The target is a sigma-70 family RNA polymerase sigma factor from Paenibacillus, possibly a single domain of it.

Target sequence: MQLPITNELLQRLRDGDRESFALLYGATRDQTYRTVYFLLNQKQDTADVVSEVYAELLRCLPGYRAEQSFVFWLNGIAVRQARNWNRKMWRLFRLFERNKSMHREEIEADAADEVLQSESSDELWASVENLPFKLKAVIVLRYYQNCSLEEIAGILQIPVGTVKSRHHLALKKLRLHVRQSPFAKEDSIHAER

Starting binder: MTEKERINKLPILIVLNIYEDIVESALDAAKKNGKDSKEKVEFYKKLLEKIKKQKEKIYKELE

Predicted starting complex, target first:
């Protein structure tokens, strides 16, 4: 079920109506929480970042224009707050470890090493989790929120060509685990005599 | 169902959506490739049906 975000609800929110905020929060919190959860490096911080999303929503609401989908606008705030939080935590991590090298290579998907763990959805999900943030945001919006690439461009405020290239690169990085899909393995078992 | 149980099923949905998109692309490519494509087309159509059934099951559990 979708919450209807009416102009009347939006105007009450602008006026500071607590009951209208409670309705909006109740209708959107689970999706906002899950979007932030999927994007954060530190999953335990999700509730704090969600609080920041709604604080930022209220700060930005006077400037919200009805031409935009409210849900897409909220998703944009969620992505920005998650990115800012990850960068903040990365900067704090660097400060604690500034006498140590922080040139840890990102774990690139090396097909040979990852194949040994067999073809589970957990392995593909781990690869999604390890994507650089800009790629992971496209994957989460595309496959969790079911947004089109054009909608993602609007949410992220970037050209659609950039979204398309990020989508392509993300799938390229993930594709090694797809060859080992559990659905393909089931058919292989049945193909034996 | 608890909210923790719902959150634990969501990675599975994302994974299934990724697989579905990839299989749909493979199906489109197989339709264009001619002679041996009928077996591949039928295989990918059946795989899509399995993915869609799994997604329906999870969506009903999340209601």

All structures and binding outcomes here are computed predictions, and none has been tested by experiment.

The first trial, L10A+I14V+I18V, shortens three side chains on the binder's first helix. Leu10 touches the target's Arg34, Phe38 and Tyr144, Ile14 its Phe38, Trp125, Tyr143 and Tyr144, and Ile18 its Tyr143 and Leu174. Following these mutations, the binder is predicted to bind far less tightly. No reliable pose emerges, probably because too much hydrophobic packing disappears at once.

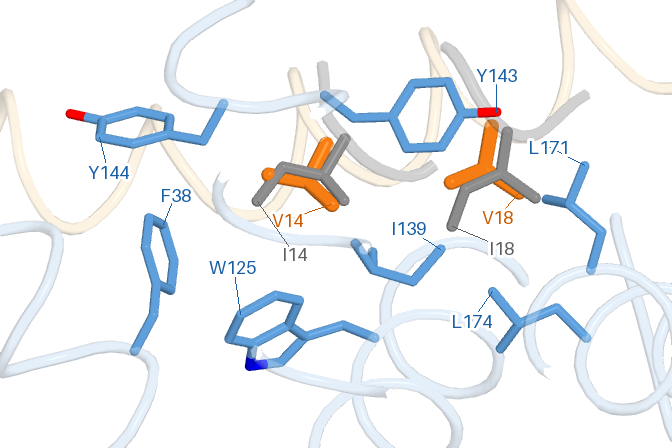
I18V and I14V near the target's Phe38, Trp125, Tyr143 and Leu174, with old side chains gray, new ones orange and target residues blue. Only one of the repeated predictions is pictured each time, with dashes for its possible hydrogen bonds; the text counts only contacts that most of the models share.

N17R+A26D also alters the first helix, where Asn17 hydrogen-bonds to the backbone of the target's Tyr143 and Ala26 makes no lasting contact. Provided both mutations are present, the binder's hold is expected to tighten greatly, and this becomes the running best. Arg17 reaches the backbone of both Tyr143 and Tyr144, while Asp26 pairs with the target's Arg175. The pose shifts, adding a salt bridge from the binder's Asp21 to the target's Arg142. These polar links plausibly anchor the helix, though neither mutation can be credited alone.

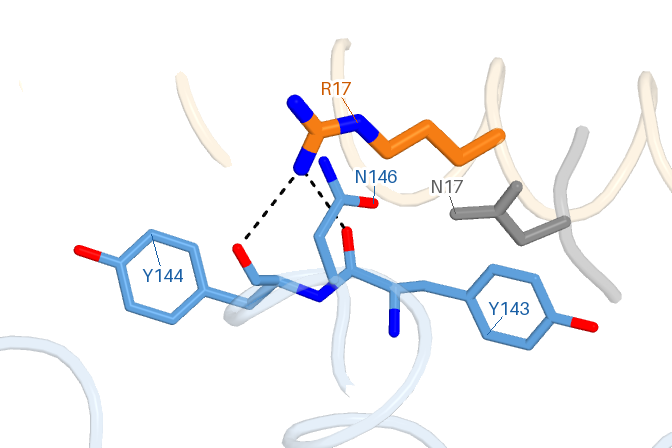
N17R with the target's Tyr143, Tyr144 and Asn146.

In L10F+V15K+F43Y, Leu10 starts against the target's Arg34, Phe38 and Tyr144, Val15 against its Ser121, Leu124 and Trp125, and second-helix Phe43 against its Pro182 and Phe183. The modelled grip of this variant loosens. Lys15 pairs with the target's Asp122, but the binder shifts and its Pro11 leaves Phe38 and Trp125. A charge on this largely hydrophobic patch may cost more than the salt bridge returns.

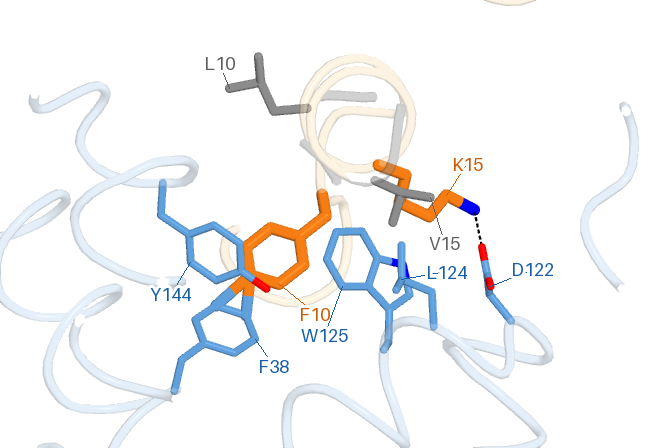
L10F and V15K near the target's Phe38, Asp122 and Trp125, with the old binder overlaid on the new pose.

D21E+K40R+K57L changes Asp21, which bonds to the target's Arg142 and Tyr143, and two second-helix lysines: Lys40 rests on the target's Phe183, and Lys57 has no steady partner. Bottom line on this trial: poorer predicted binding. Glu21 keeps both bonds, Arg40 adds salt bridges to the target's Glu186 and Asp187, and Leu57 stays clear. The contacts do not explain the decline.

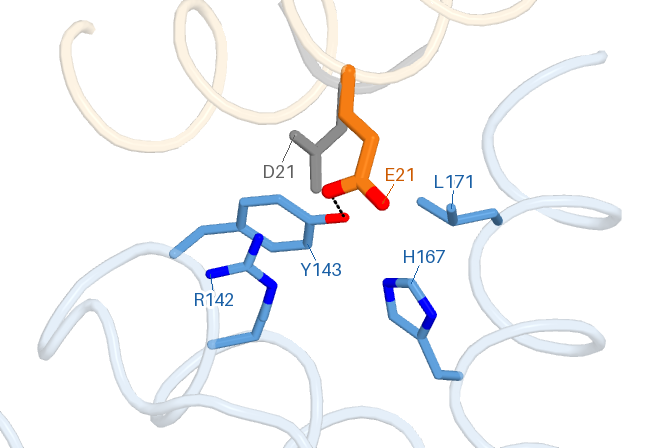
D21E with the target's Arg142, Tyr143, His167 and Leu171.

R6D+E39V+K40R replaces Arg6, which lies against the target's like-charged Arg34, along with Glu39 and Lys40, both on its Phe183. Following these mutations, the binder is expected to bind less tightly. Arg40 pairs with the target's Asp187, but Asp6 and Val39 only graze their neighbors, and the binder's Glu3 loses its salt bridge to Arg34. The lost contacts may outweigh any relief of repulsion.

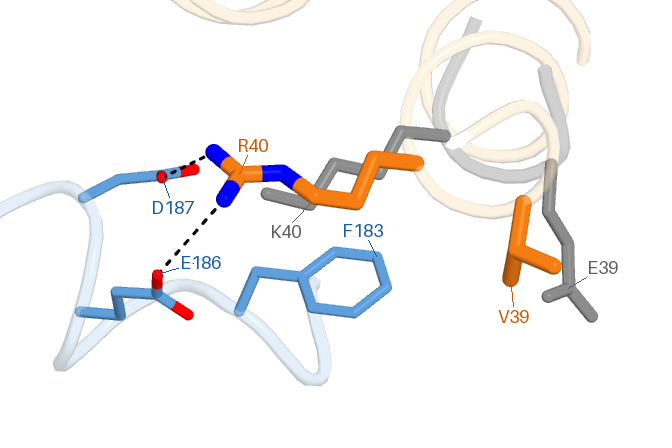
K40R and E39V with the target's Phe183, Glu186 and Asp187.

V15P+R17N+I58V takes Val15 from beside the target's Leu124 and Trp125 and Arg17 from the backbone of its Tyr143 and Tyr144; second-helix Ile58 has no steady contact. With these mutations present, the predicted hold loosens sharply. Pro15 keeps the same neighbors, but the pose shifts and Asn17 makes neither backbone bond. That loss and proline's tendency to distort a helix are both plausible causes.

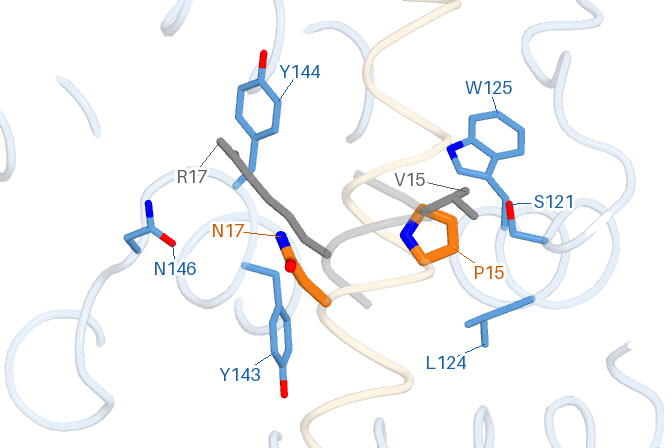
V15P and R17N near the target's Leu124, Trp125, Tyr143 and Tyr144.

I14Y+F43L swaps Ile14, nestled among the target's Phe38, Trp125, Tyr143 and Tyr144, and Phe43, on its Pro182 and Phe183. The computed grip of this variant loosens greatly. Tyr14 retains only Phe38 and Tyr144, Leu43 moves to the target's Ile189, and the binder's Leu10 loses its aromatic partners. Tyrosine may be too bulky here, displacing the helix.

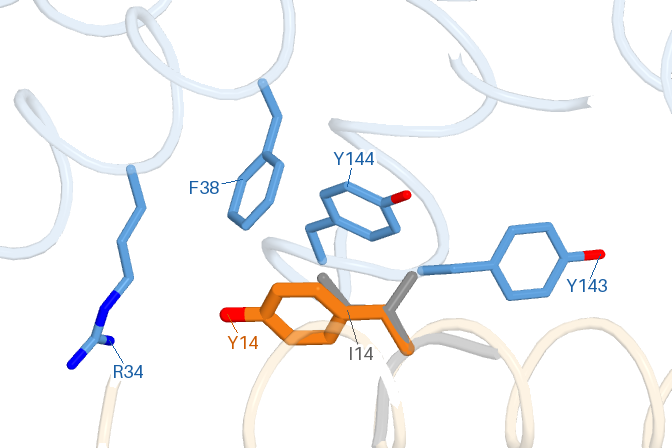
I14Y with the target's Arg34, Phe38, Tyr143 and Tyr144, the old binder overlaid on the new pose.

L10F+I22L+F43Y revisits Leu10, on the target's Arg34, Phe38 and Tyr144, and Phe43, on its Pro182 and Phe183, and adds first-helix Ile22, on its Arg175. Bottom line: improved predicted binding, and a new running best. Phe10 and Tyr43 keep those partners, while Leu22 adds the target's Leu171 and a backbone hydrogen bond to Arg175. Fuller packing may explain the gain. Since L10F and F43Y also accompanied V15K, the lysine becomes the likelier cause of that earlier loss, although I22L differs too.

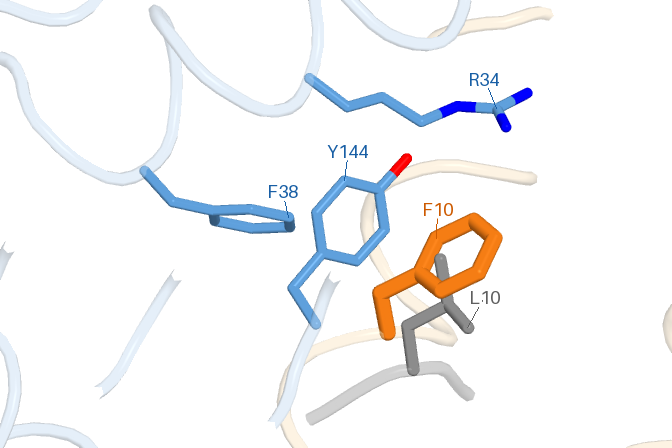
L10F with the target's Arg34, Phe38 and Tyr144.

N8T+S25I changes two peripheral first-helix residues: Asn8 brushes the target's Tyr37 and Glu105, and Ser25 its Arg175. Following these mutations, the binder is predicted to bind about as tightly as the running best, so neither is kept. Both replacements still only skim the target, which probably leaves them little influence.

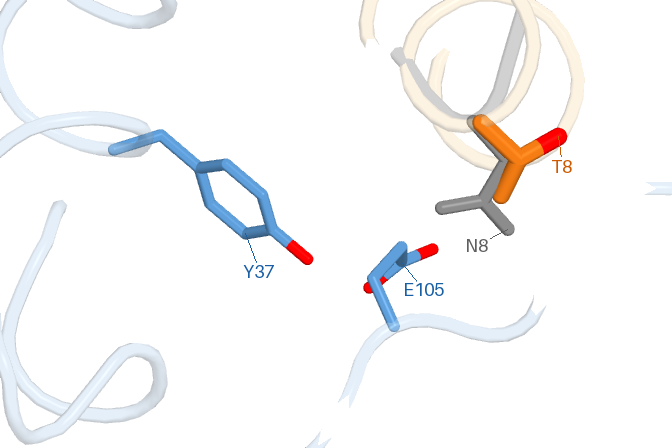
N8T with the target's Tyr37 and Glu105.

I18V alone trims the binder residue lying against the target's Tyr143 and Leu174. Provided Val18 is present, the modelled hold stays about the same, and Ile18 is retained. Valine reaches both partners. This points to L10A or I14V in the first trial's loss, though the surrounding design has since changed.

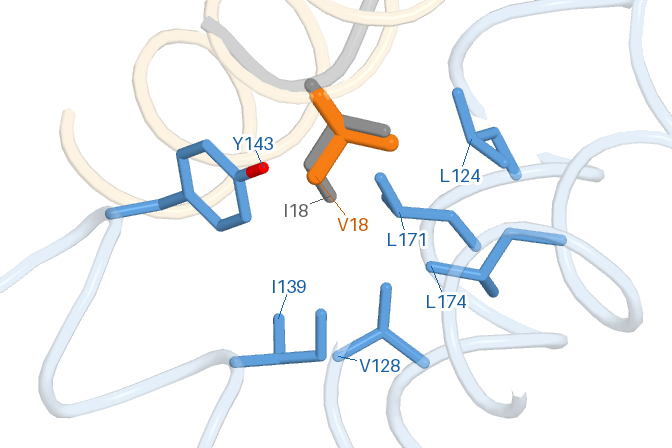
I18V among the target's Leu124, Val128, Tyr143 and Leu174.

I18F enlarges the same residue, again starting from contacts with the target's Tyr143 and Leu174. The predicted grip of this variant loosens greatly. Phe18 additionally touches the target's Leu124, Val128 and Leu171, but the binder's Leu22 loses its backbone bond to Arg175. The pocket seems to accept isoleucine or valine but to be crowded by a ring.

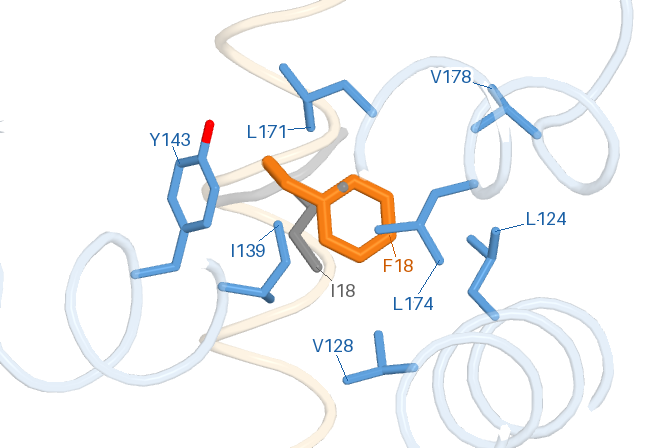
I18F among the target's Leu124, Val128, Tyr143, Leu171 and Leu174.

I51R puts a charge on the second helix, where Ile51 touches the target's Val115. Bottom line on I51R: poorer computed binding. Arg51 bonds to the target's Phe183 backbone, Glu186 and Asp187, but the pose shifts and the binder's Leu22 leaves Arg175. The new bonds apparently come at the expense of a more useful first-helix contact.

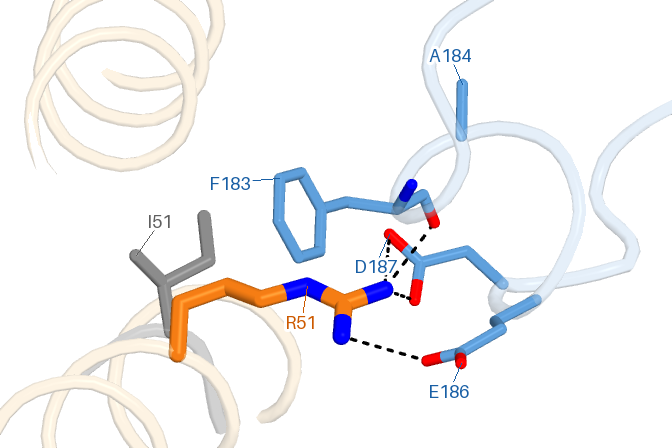
I51R with the target's Phe183, Glu186 and Asp187, the old binder overlaid on the new pose.

K9F+R17L+D21I makes three charged first-helix residues hydrophobic. Lys9 pairs with the target's Glu108, Arg17 bonds to its Tyr143 backbone and Asn146, and Asp21 to its Arg142 and Tyr143. Following these mutations, the binder is expected to bind far less tightly. It finds no dependable pose, probably because none of the new side chains can make those bonds.

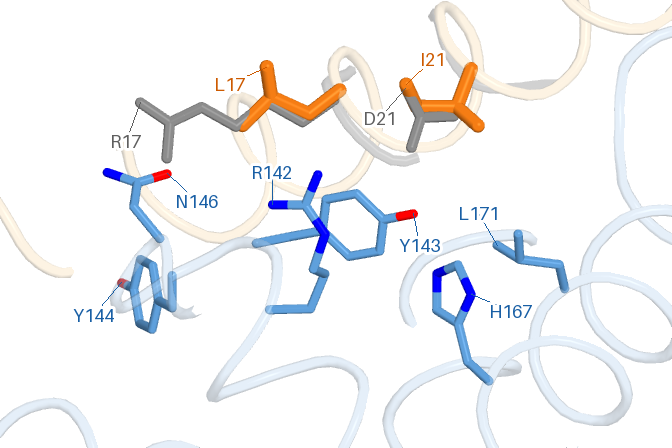
D21I and R17L near the target's Arg142, Tyr143 and Asn146.

D21V+L22D moves the binder's acid along by one position. Asp21 bonds to the target's Arg142 and Tyr143, and Leu22 lies on its Leu171 and Arg175. With both mutations present, the predicted hold loosens sharply. The binder docks differently, with Asp22 pairing with Arg175 and Val21 making no stable contact. The new salt bridge seems a poor substitute for the lost bonds and packing.

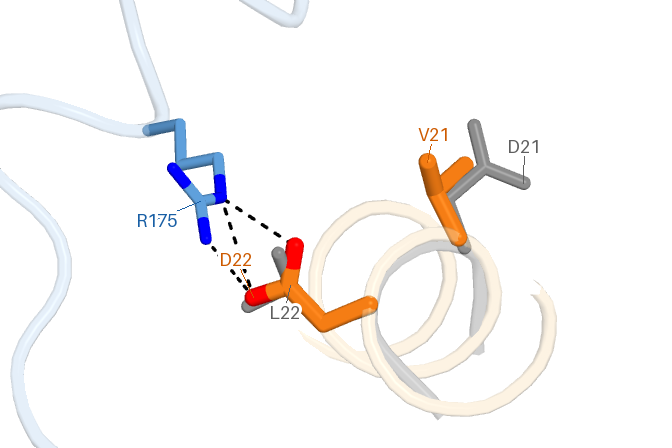
L22D and D21V with the target's Arg175, the old binder overlaid on the new pose.

D21I+L47V removes Asp21's bonds to the target's Arg142 and Tyr143 and shortens second-helix Leu47, which only grazes its Val115. The modelled grip of this variant loosens greatly, and no credible pose remains. Leu47 could matter to the binder's fold, but every hydrophobic replacement of Asp21 accompanies a large loss, making the missing carboxylate the main suspect.

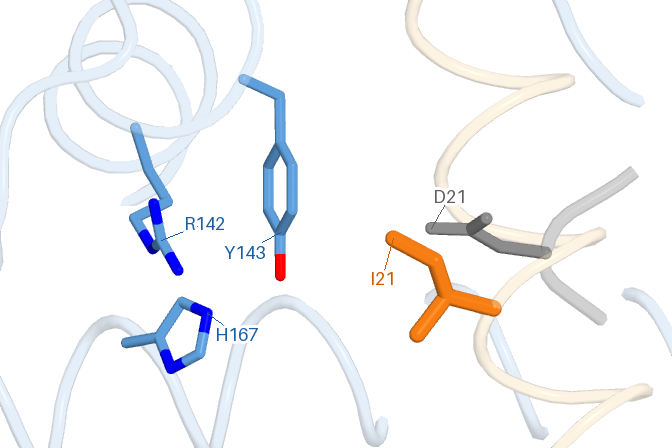
D21I with the target's Arg142, Tyr143 and His167.

P11I replaces a first-helix proline that rests on the target's Phe38 and Trp125. Bottom line on P11I: improved predicted binding, and it becomes the running best. Ile11 keeps both aromatic partners and adds the target's Ile107. It likely fills this hydrophobic site better, and restoring a backbone NH may steady the helix.

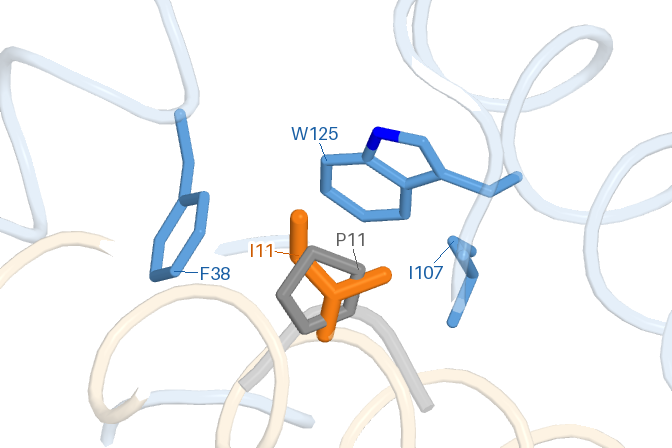
P11I with the target's Phe38, Ile107 and Trp125.

K50L changes a second-helix lysine that just brushes the target's Val115. Following K50L, the binder is predicted to bind about as tightly as the running best, and the mutation is dropped. Leu50 reaches the target's Phe183, but the pose shifts and the binder's Ile11 loses Ile107, among other exchanges. Gains and losses appear to cancel.

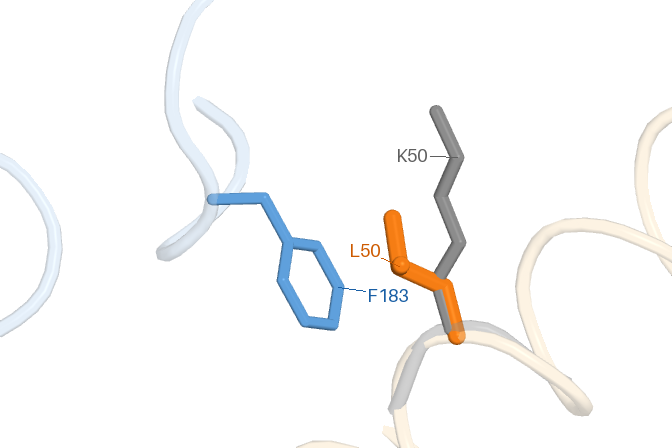
K50L with the target's Phe183, the old binder overlaid on the new pose.

The best design overall carries L10F+P11I+N17R+I22L+A26D+F43Y and is predicted to bind far better than the starting binder.

Final binder: MTEKERINKFIILIVLRIYEDLVESDLDAAKKNGKDSKEKVEYYKKLLEKIKKQKEKIYKELE

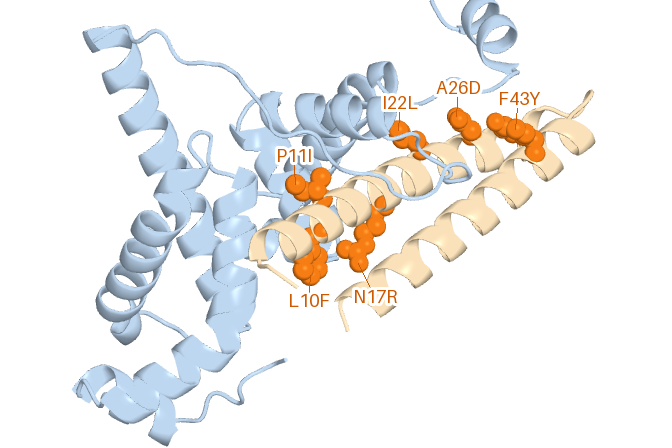
The final complex, with the target pale blue, the binder pale orange and side chains that differ from the start as orange spheres.

The predictions favor an interface carried by the binder's first helix. Its Phe10, Ile11, Ile14 and Val15 form a hydrophobic face over the target's Phe38, Trp125 and Tyr144 and their neighbors. Position 18 suits a compact branched side chain against the target's Tyr143 and Leu174, and leucine at 22 fits its Leu171 and Arg175. Alongside this face, the favored polar anchors are the binder's Arg17 at the target's Tyr143 and Tyr144 backbone, Asp21 at its Arg142 and Tyr143, and Asp26 at its Arg175. On the second helix, an aromatic residue at 43 covers the target's Pro182 and Phe183.

The predictions disfavor a ring at binder position 18 and, on evidence from combined mutations, tyrosine at 14, lysine or proline at 15, shrinking 10 and 14 together, and hydrophobic residues at 21. Adding arginines at 40 or 51 to reach the target's Glu186 and Asp187 brings no predicted gain in any trial, so extra contacts look worthwhile only when the first helix stays seated.